Researcher: The target is a DUF3077 domain-containing protein from Pseudomonas.

Target sequence: MTHPKNSNKPTVVQEALLTDGTPFHELSHREYESSLLEVRCGKPAKEALNLSSMLMGSALEIMASLTDEGMTTNHIYGVRFLIEASAALVDASVGPVEYGNRQGGAQ

Starting binder: MEKKIKFSKKNFKALLNLLEILIKADKIIVKYVEEGKLPYPKTVVKILRFLVEVFDPQLDDPDADVDIVDKLLEYIESDEDVKEIAKEIKKAS

In silico complex, binder last:
């Protein structure tokens, strides 16, 4: 708020939107850490969204290959994890995408 | 122990089609970000989390016969944002 005078640069090309930190894969116990994994904050949101697309594509290919044979419990755990990670990657991009070119800007 | 779970062909095809739709929605979000537009990816997150929940009954009881198509239709009918993203995907495809 108090440093507009040094920004005498022209209208800039928008900077990359950066991810929020987003934990996933929660543990059942409330008294300890609630999750083992997280999407790191400060990474390009575009890269997070592209990775999410690739993980969903992997889940699609795995499921498609098992249409006639069926899925074991391990197959389901793997596909579920890919989808869960994809959701976290998109979720980490909601804040930066919704608020545009500001990271942690004033409410 | 290693019991194979067979979804009906109807349910399995519905899951595959939904994943294809979500991949397209994700790519549309990326395109909007590249163009400097401000899309709202919350609906994609909602749908992905719904898909995670579809698998949970199968993990708890491998013999469970869950009607995924009925659950999906109820979800789509109950959420206006999901309906809207389906319309956007039809236009973009």

Modeller: All structures and outcomes here are computed rather than measured, with each effect drawn from comparing predicted interfaces.

Researcher: What is the expected outcome of V33T+L38R in the binder?

Modeller: Binding is likely much improved. In the binder's first helix, V33 grazes target L17, L49 and V97, and T33 slips off L49. Loop residue L38 brushes target V97, while R38 finds no steady partner. These contacts don't explain the gain. Both replacements carry forward into the best design so far.

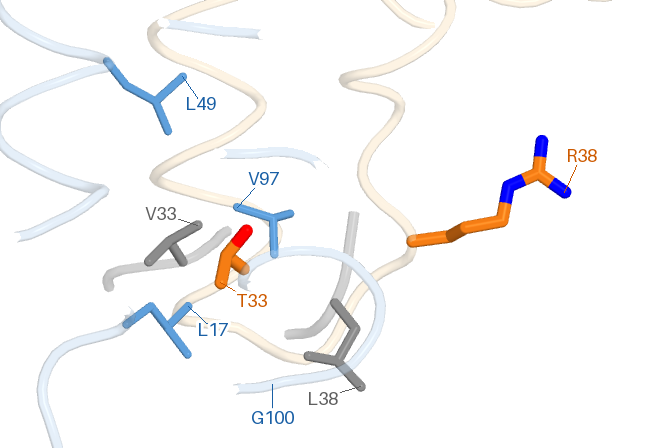
V33T+L38R near target L17, L49 and V97, with old side chains gray, new ones orange and target residues blue. Here and below, any dashes link polar atoms that lie close in one sampled model; a bond that most other predictions lack is treated as absent in the text.

Researcher: True or false: F7V+D26V would cost the binder some binding.

Modeller: False; predicted binding is about unchanged, and the pair is not adopted. Shrinking loop residue F7 loses its contact with target M71. In the first helix, V26 trades aspartate's hydrogen bonds to target S52 and S53 for packing against L49 and M56, which may compensate.

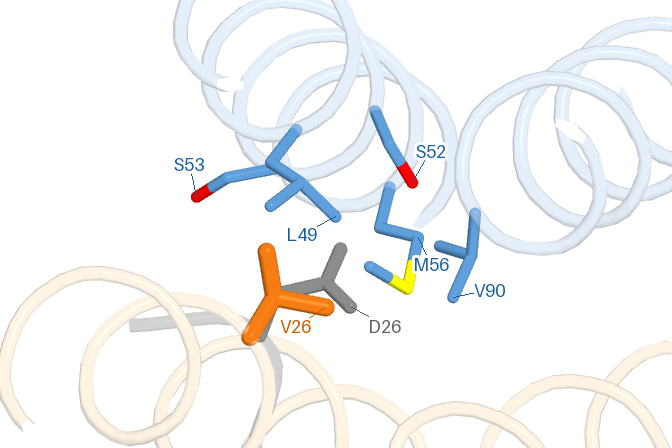
D26V beside target L49, S52, S53 and M56.

Researcher: With F12M+F55Y, would the binder hold on more firmly?

Modeller: No, far less firmly, by prediction. F12, in the first helix, covers target M63, L66, T67 and M71, but methionine keeps only M63 and T67. Loop residue F55 lies against target M63, I76, V79, R80 and I83, and tyrosine keeps only M63 and I83. Its hydroxyl may suit this greasy patch poorly, though either replacement could be responsible.

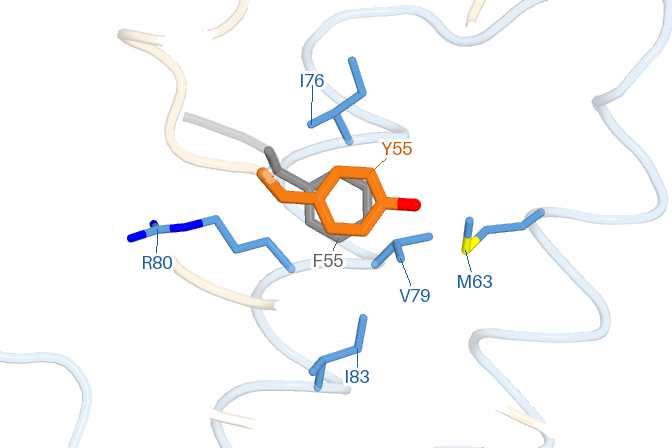
F55Y among target M63, I76, V79, R80 and I83.

Researcher: How would a binder carrying L19R+V30D fare?

Modeller: Likely far worse than the best design so far, with no reliable bound structure predicted. Along the first helix, L19 rests on target A59, L60 and I83, and V30 on K46 and L49. Putting charges against these largely nonpolar surfaces is plausibly costly.

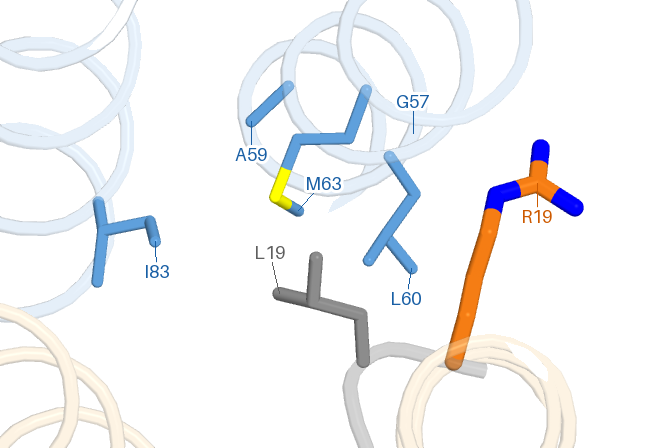
L19R near target A59, L60 and I83.

Researcher: What is expected of I29F+K42N?

Modeller: Binding is likely severely impaired, and the binder's placement becomes uncertain. I29, in the first helix, meets target L49, while K42, in the second, lies along target V94 and E98. A ring may crowd the former site, or asparagine may be too short for the latter.

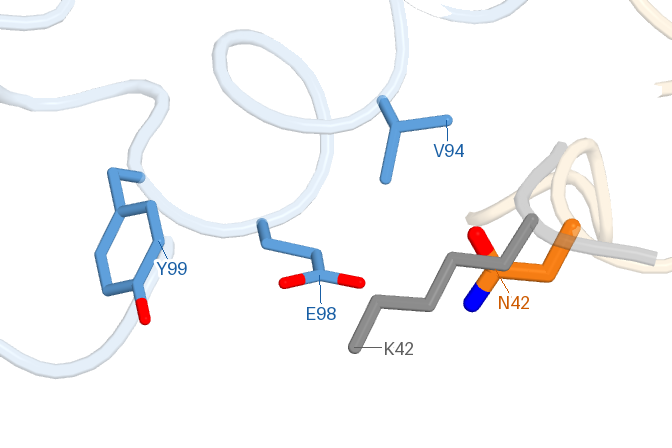
K42N near target V94 and E98.

Researcher: True or false: P41A+V45A would weaken binding.

Modeller: False; binding is predicted to hold about level. Both sit in the second helix. A41 loses proline's contact with target V97, but keeps V94 and E98 and gains a backbone hydrogen bond to E98. A45 still meets target V90 and D91, so small side chains seem sufficient here. The best design so far stands.

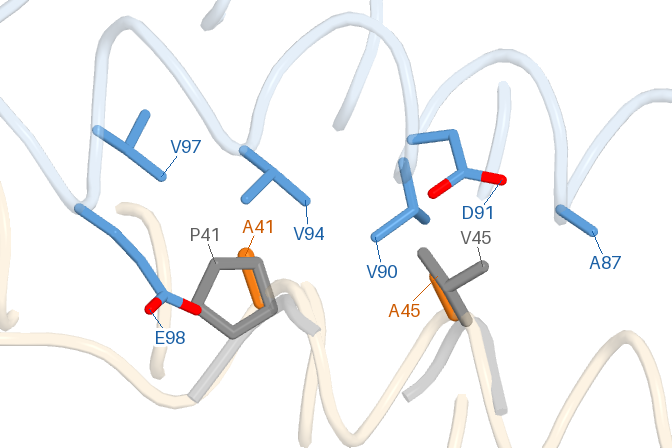
P41A+V45A facing target V90, D91, V94, V97 and E98.

Researcher: Would I5R+V30I give a firmer hold?

Modeller: Yes, the predicted hold is firmer. In the opening loop, R5 gives up isoleucine's packing on target I76 but retains the backbone hydrogen bond with M71. I30 meets target K46 and L49 as valine does, perhaps filling the space better. Binder K6 also gains contact with target G70, and binder I23 with target S53 and G57. Neither replacement can be credited alone, and both join the best design so far.

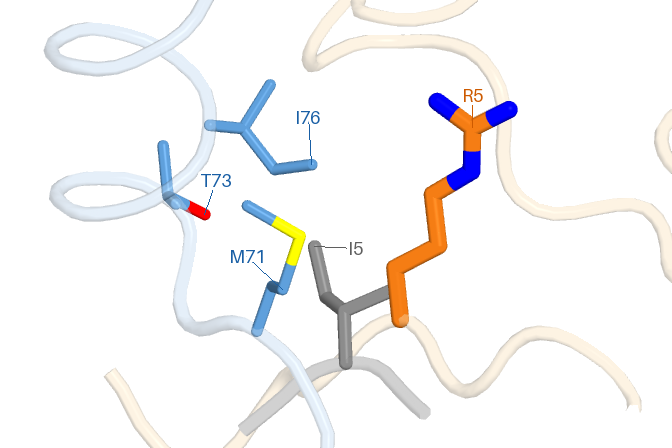
I5R beside target M71, T73 and I76.

Researcher: How would the binder fare with R5W+L22Y?

Modeller: Likely far worse, with no dependable binding arrangement. R5 pairs its backbone with target M71, and L22, in the first helix, leans on target M56. Bulky rings may not fit at one or both sites, but there are no trustworthy new contacts to check.

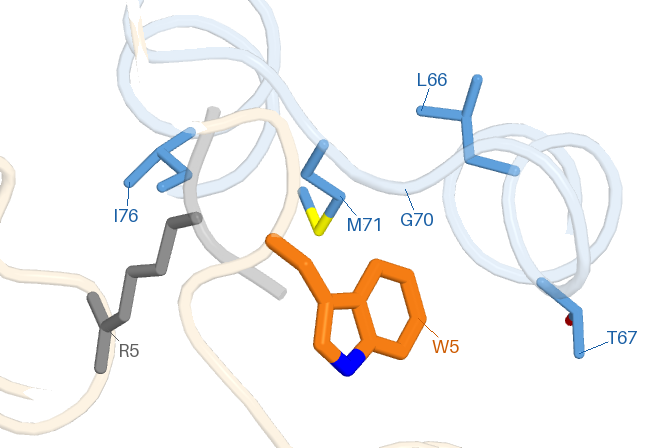
R5W near target G70, M71 and I76.

Researcher: What is the expected effect of R5E+F12I?

Modeller: Binding is likely impaired. E5 loses the backbone bond with target M71, possibly because its charge is unwelcome near target D68 and E69. I12 keeps target M63 and T67 and picks up M71, but lets go of L66, which the phenylalanine ring reaches.

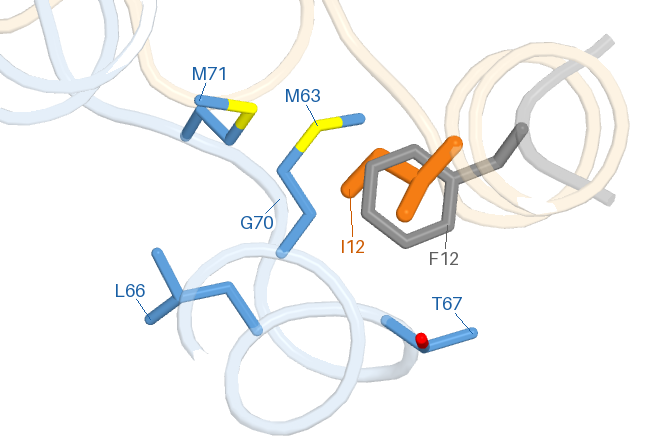
F12I beside target M63, L66, T67 and M71.

Researcher: True or false: K4N+F7V would cost some binding.

Modeller: True, binding is predicted to fall. Binder K4 lies against target M71 and T72, whereas N4 keeps only T72. V7 loses phenylalanine's light touch on M71, and binder R5 loses its backbone bond there too. The opening loop seems to loosen as a whole.

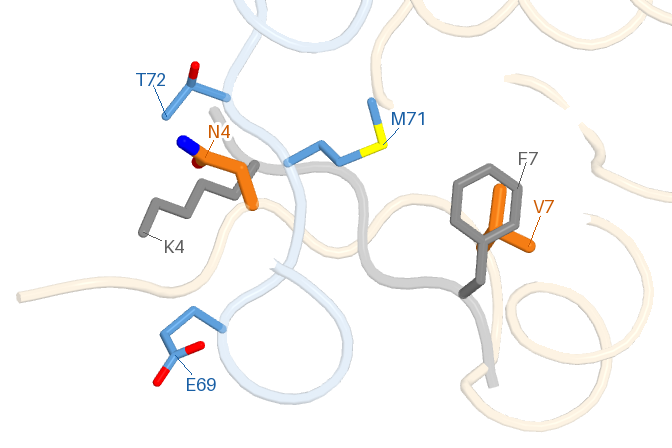
K4N+F7V near target E69, M71 and T72.

Researcher: Would L16P+L51R make the binder hold more firmly?

Modeller: No, far less firmly in the prediction, which yields no convincing complex. L16, in the first helix, sits on target L60, M63 and A64, and L51, in the second, on target I83. Proline tends to disrupt helices, and arginine brings charge to a hydrophobic contact, so either could be damaging.

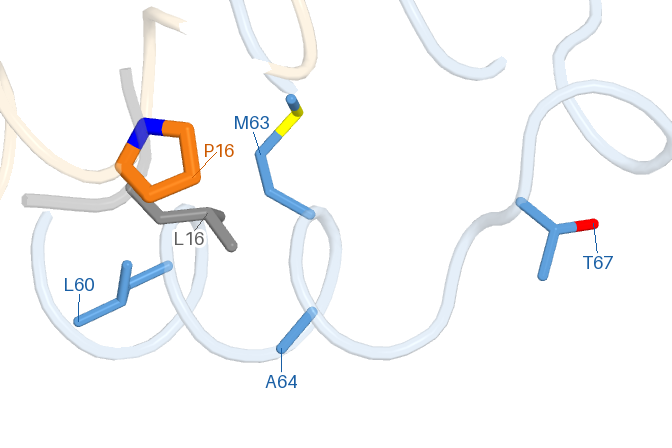
L16P near target L60, M63 and A64.

Researcher: How would E2L+K4N fare?

Modeller: Likely on par with the best design so far, which stays. Binder E2 has no stable partner, and leucine merely grazes target T73. N4 loses target T72, but keeps M71 and hydrogen-bonds to the backbone of E69. Asparagine's contacts here appear to depend on the surrounding loop.

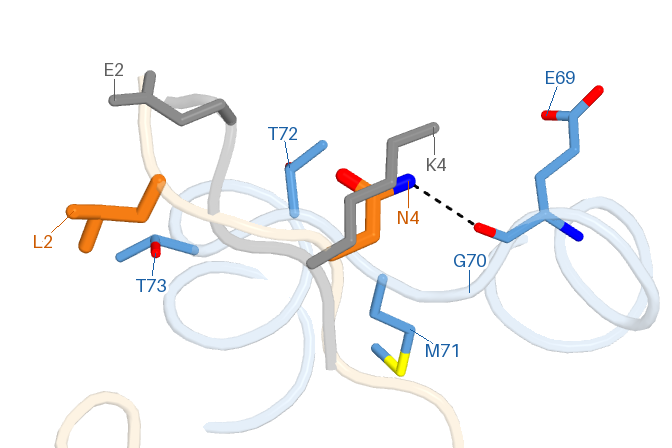
E2L+K4N beside target E69, M71, T72 and T73.

Researcher: What is expected from F7V+L19V?

Modeller: Binding is likely impaired. V7 again loses target M71. V19 keeps leucine's contact with target L60 and adds M56, while binder F12 comes away from target L66. The shorter side chains may shift how the helix sits, but the contacts give no clear cause.

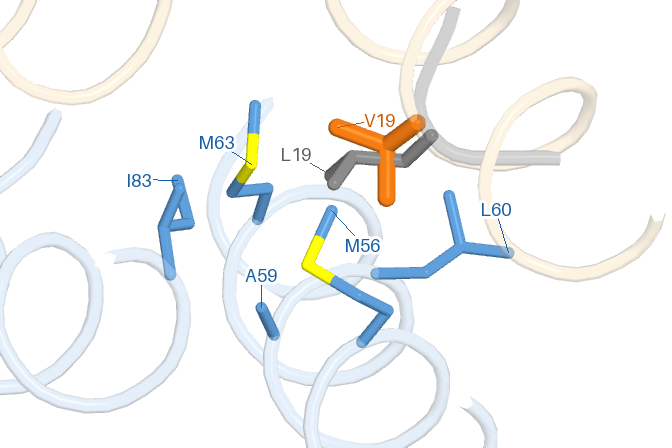
L19V near target M56, A59 and L60.

Researcher: True or false: L15A+F55L would reduce binding.

Modeller: True, and the predicted loss is large. In the first helix, A15 only skims target M63, where leucine packs properly. F55 spans target M63, M71, I76, V79, R80 and I83, while leucine retains only R80. Hydrophobicity without the broad ring may be insufficient, though L15A could contribute too.

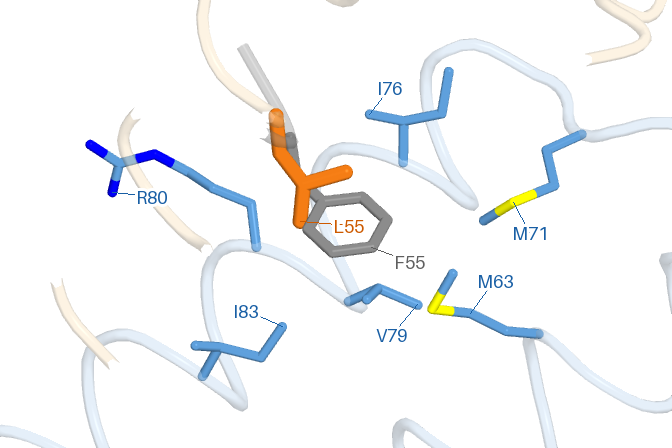
F55L among target M63, M71, I76, V79, R80 and I83.

Researcher: Would K4N+V52I tighten the hold?

Modeller: No, the modelled hold is about as firm as before, so neither is kept. N4 hydrogen-bonds to the backbone of target E69 and touches G70, M71 and T72. In the second helix, I52 preserves valine's packing on target R80, I83 and E84 and its backbone bond to R80. The extra carbon finds no new partner.

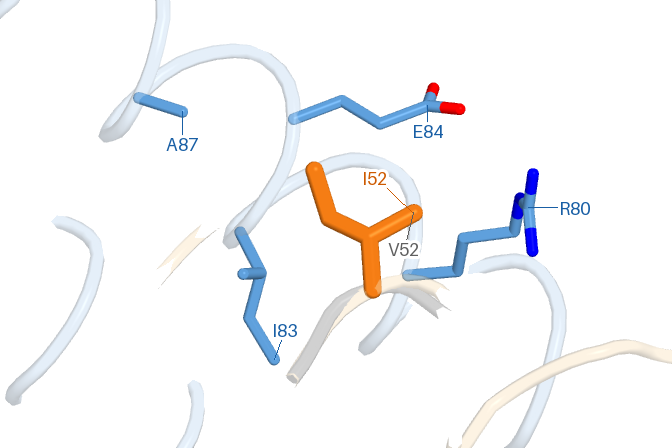
V52I beside target R80, I83 and E84.

Researcher: How would a binder with D26N+D56E fare?

Modeller: Likely worse. N26 still hydrogen-bonds to target S52 and S53, but no longer to the backbone of S53. Loop residue D56 brushes target I76 and R80, whereas glutamate settles on neither. Binder F12, I23 and I29 also lose packing, suggesting that these conservative replacements shift the fit.

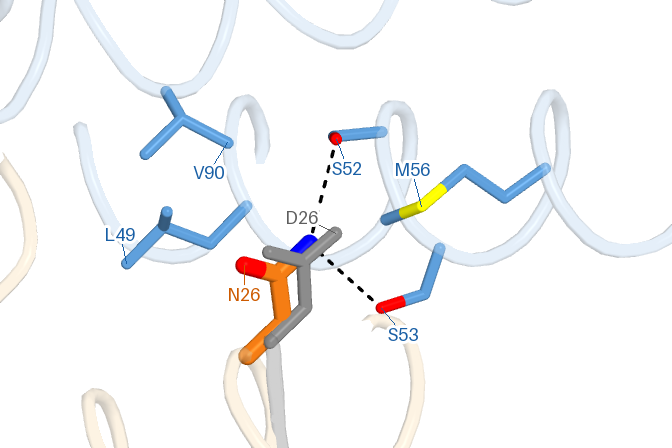
D26N near target S52 and S53.

Researcher: What is the expected outcome of L16M+F55A?

Modeller: Binding is likely much impaired. M16 preserves leucine's contacts with target L60, M63 and A64. A55 keeps only target R80 and leaves the surrounding hydrophobic patch. That points toward the missing ring, although the pairing prevents certainty.

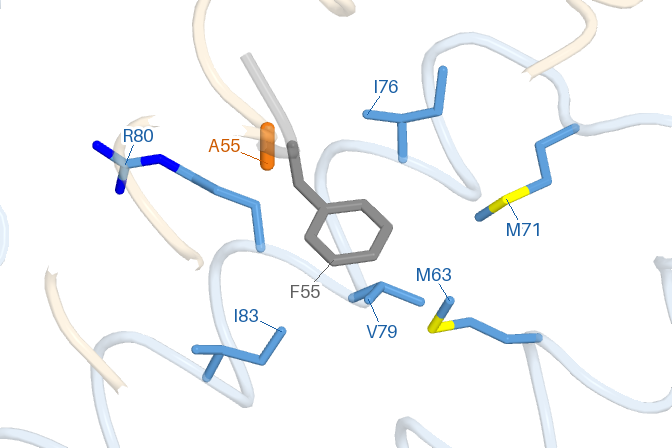
F55A among target M63, M71, I76, V79, R80 and I83.

Researcher: True or false: L16N+I30V would cost some binding.

Modeller: True, a great deal by prediction. N16 keeps target L60 but loses M63 and A64, as might be expected of a short polar group on a nonpolar surface. V30 restores the starting residue and still meets target K46 and L49. Binder I23 and D26 also lose hydrogen bonds to target S53.

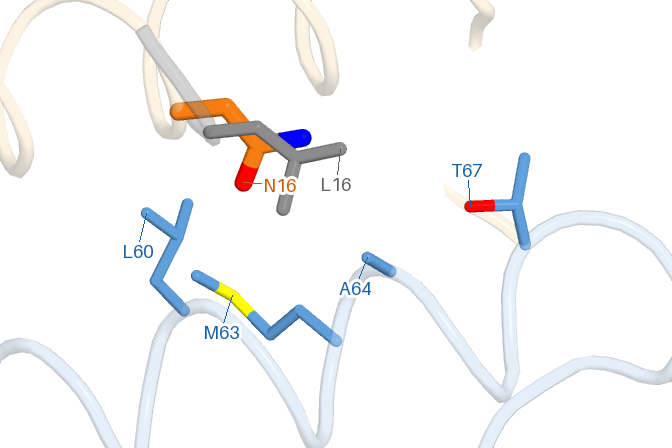
L16N near target L60, M63 and A64.

Researcher: With L16A+D26T, would the binder hold on more firmly?

Modeller: No, it is predicted to hold far less firmly. A16 loses target M63 and A64 and scarcely reaches L60. T26 exchanges the hydrogen bonds to target S52 and S53 for packing on L49. Since the variant with V26 loses those bonds without a net penalty, the missing leucine is the likelier cause.

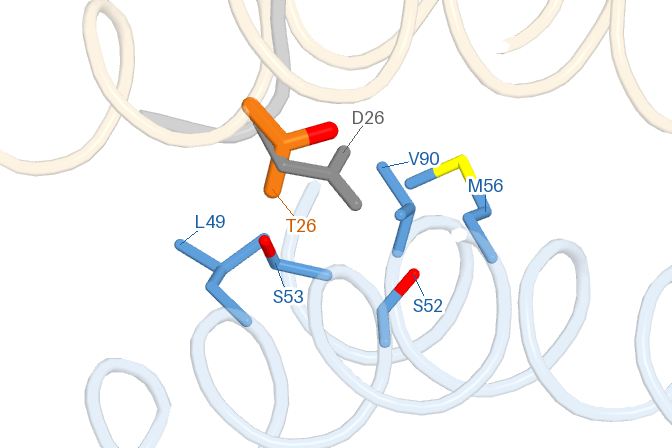
D26T beside target L49, S52 and S53.

Researcher: Which design comes out best overall?

Modeller: The one carrying I5R+V30I+V33T+L38R, which has a confidently modelled interface and is predicted to bind far better than the start.

Final binder: MEKKRKFSKKNFKALLNLLEILIKADKIIIKYTEEGKRPYPKTVVKILRFLVEVFDPQLDDPDADVDIVDKLLEYIESDEDVKEIAKEIKKAS

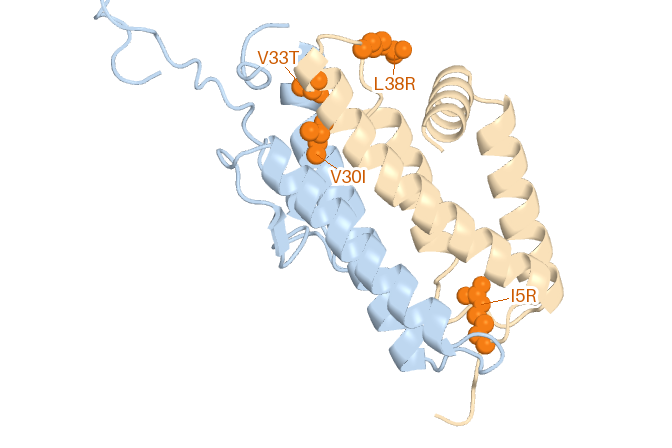
The final complex, with the target pale blue, the binder pale orange and the replaced side chains as orange spheres.

Researcher: What does this target want from a binder?

Modeller: The predictions favor a hydrophobic core against the target's helices, although every inference rests on paired replacements. Binder F55 covers target M63, M71, I76, V79, R80 and I83, and binder L16 covers target L60, M63 and A64. Phenylalanine at 12 and leucines at 15, 19, 22, 48 and 51 extend that surface. At its edges, the favored binder has I29 and I30 on target L49, a backbone bond from R5 to target M71, and hydrogen bonds from D26 to target S52 and S53. Salt bridges join binder K9, E34 and R49 to target D68, K46 and D91, respectively. T33 and R38 are favored together, for reasons the contacts leave open.

Alanines at binder 41 and 45, isoleucine at 52 and, in some pairings, valine at 26 or asparagine at 4 appear tolerated. The predictions argue against replacing the rings at 12 and 55, making 16 small or polar, putting proline in the first helix, and placing charges or bulkier rings on the hydrophobic face.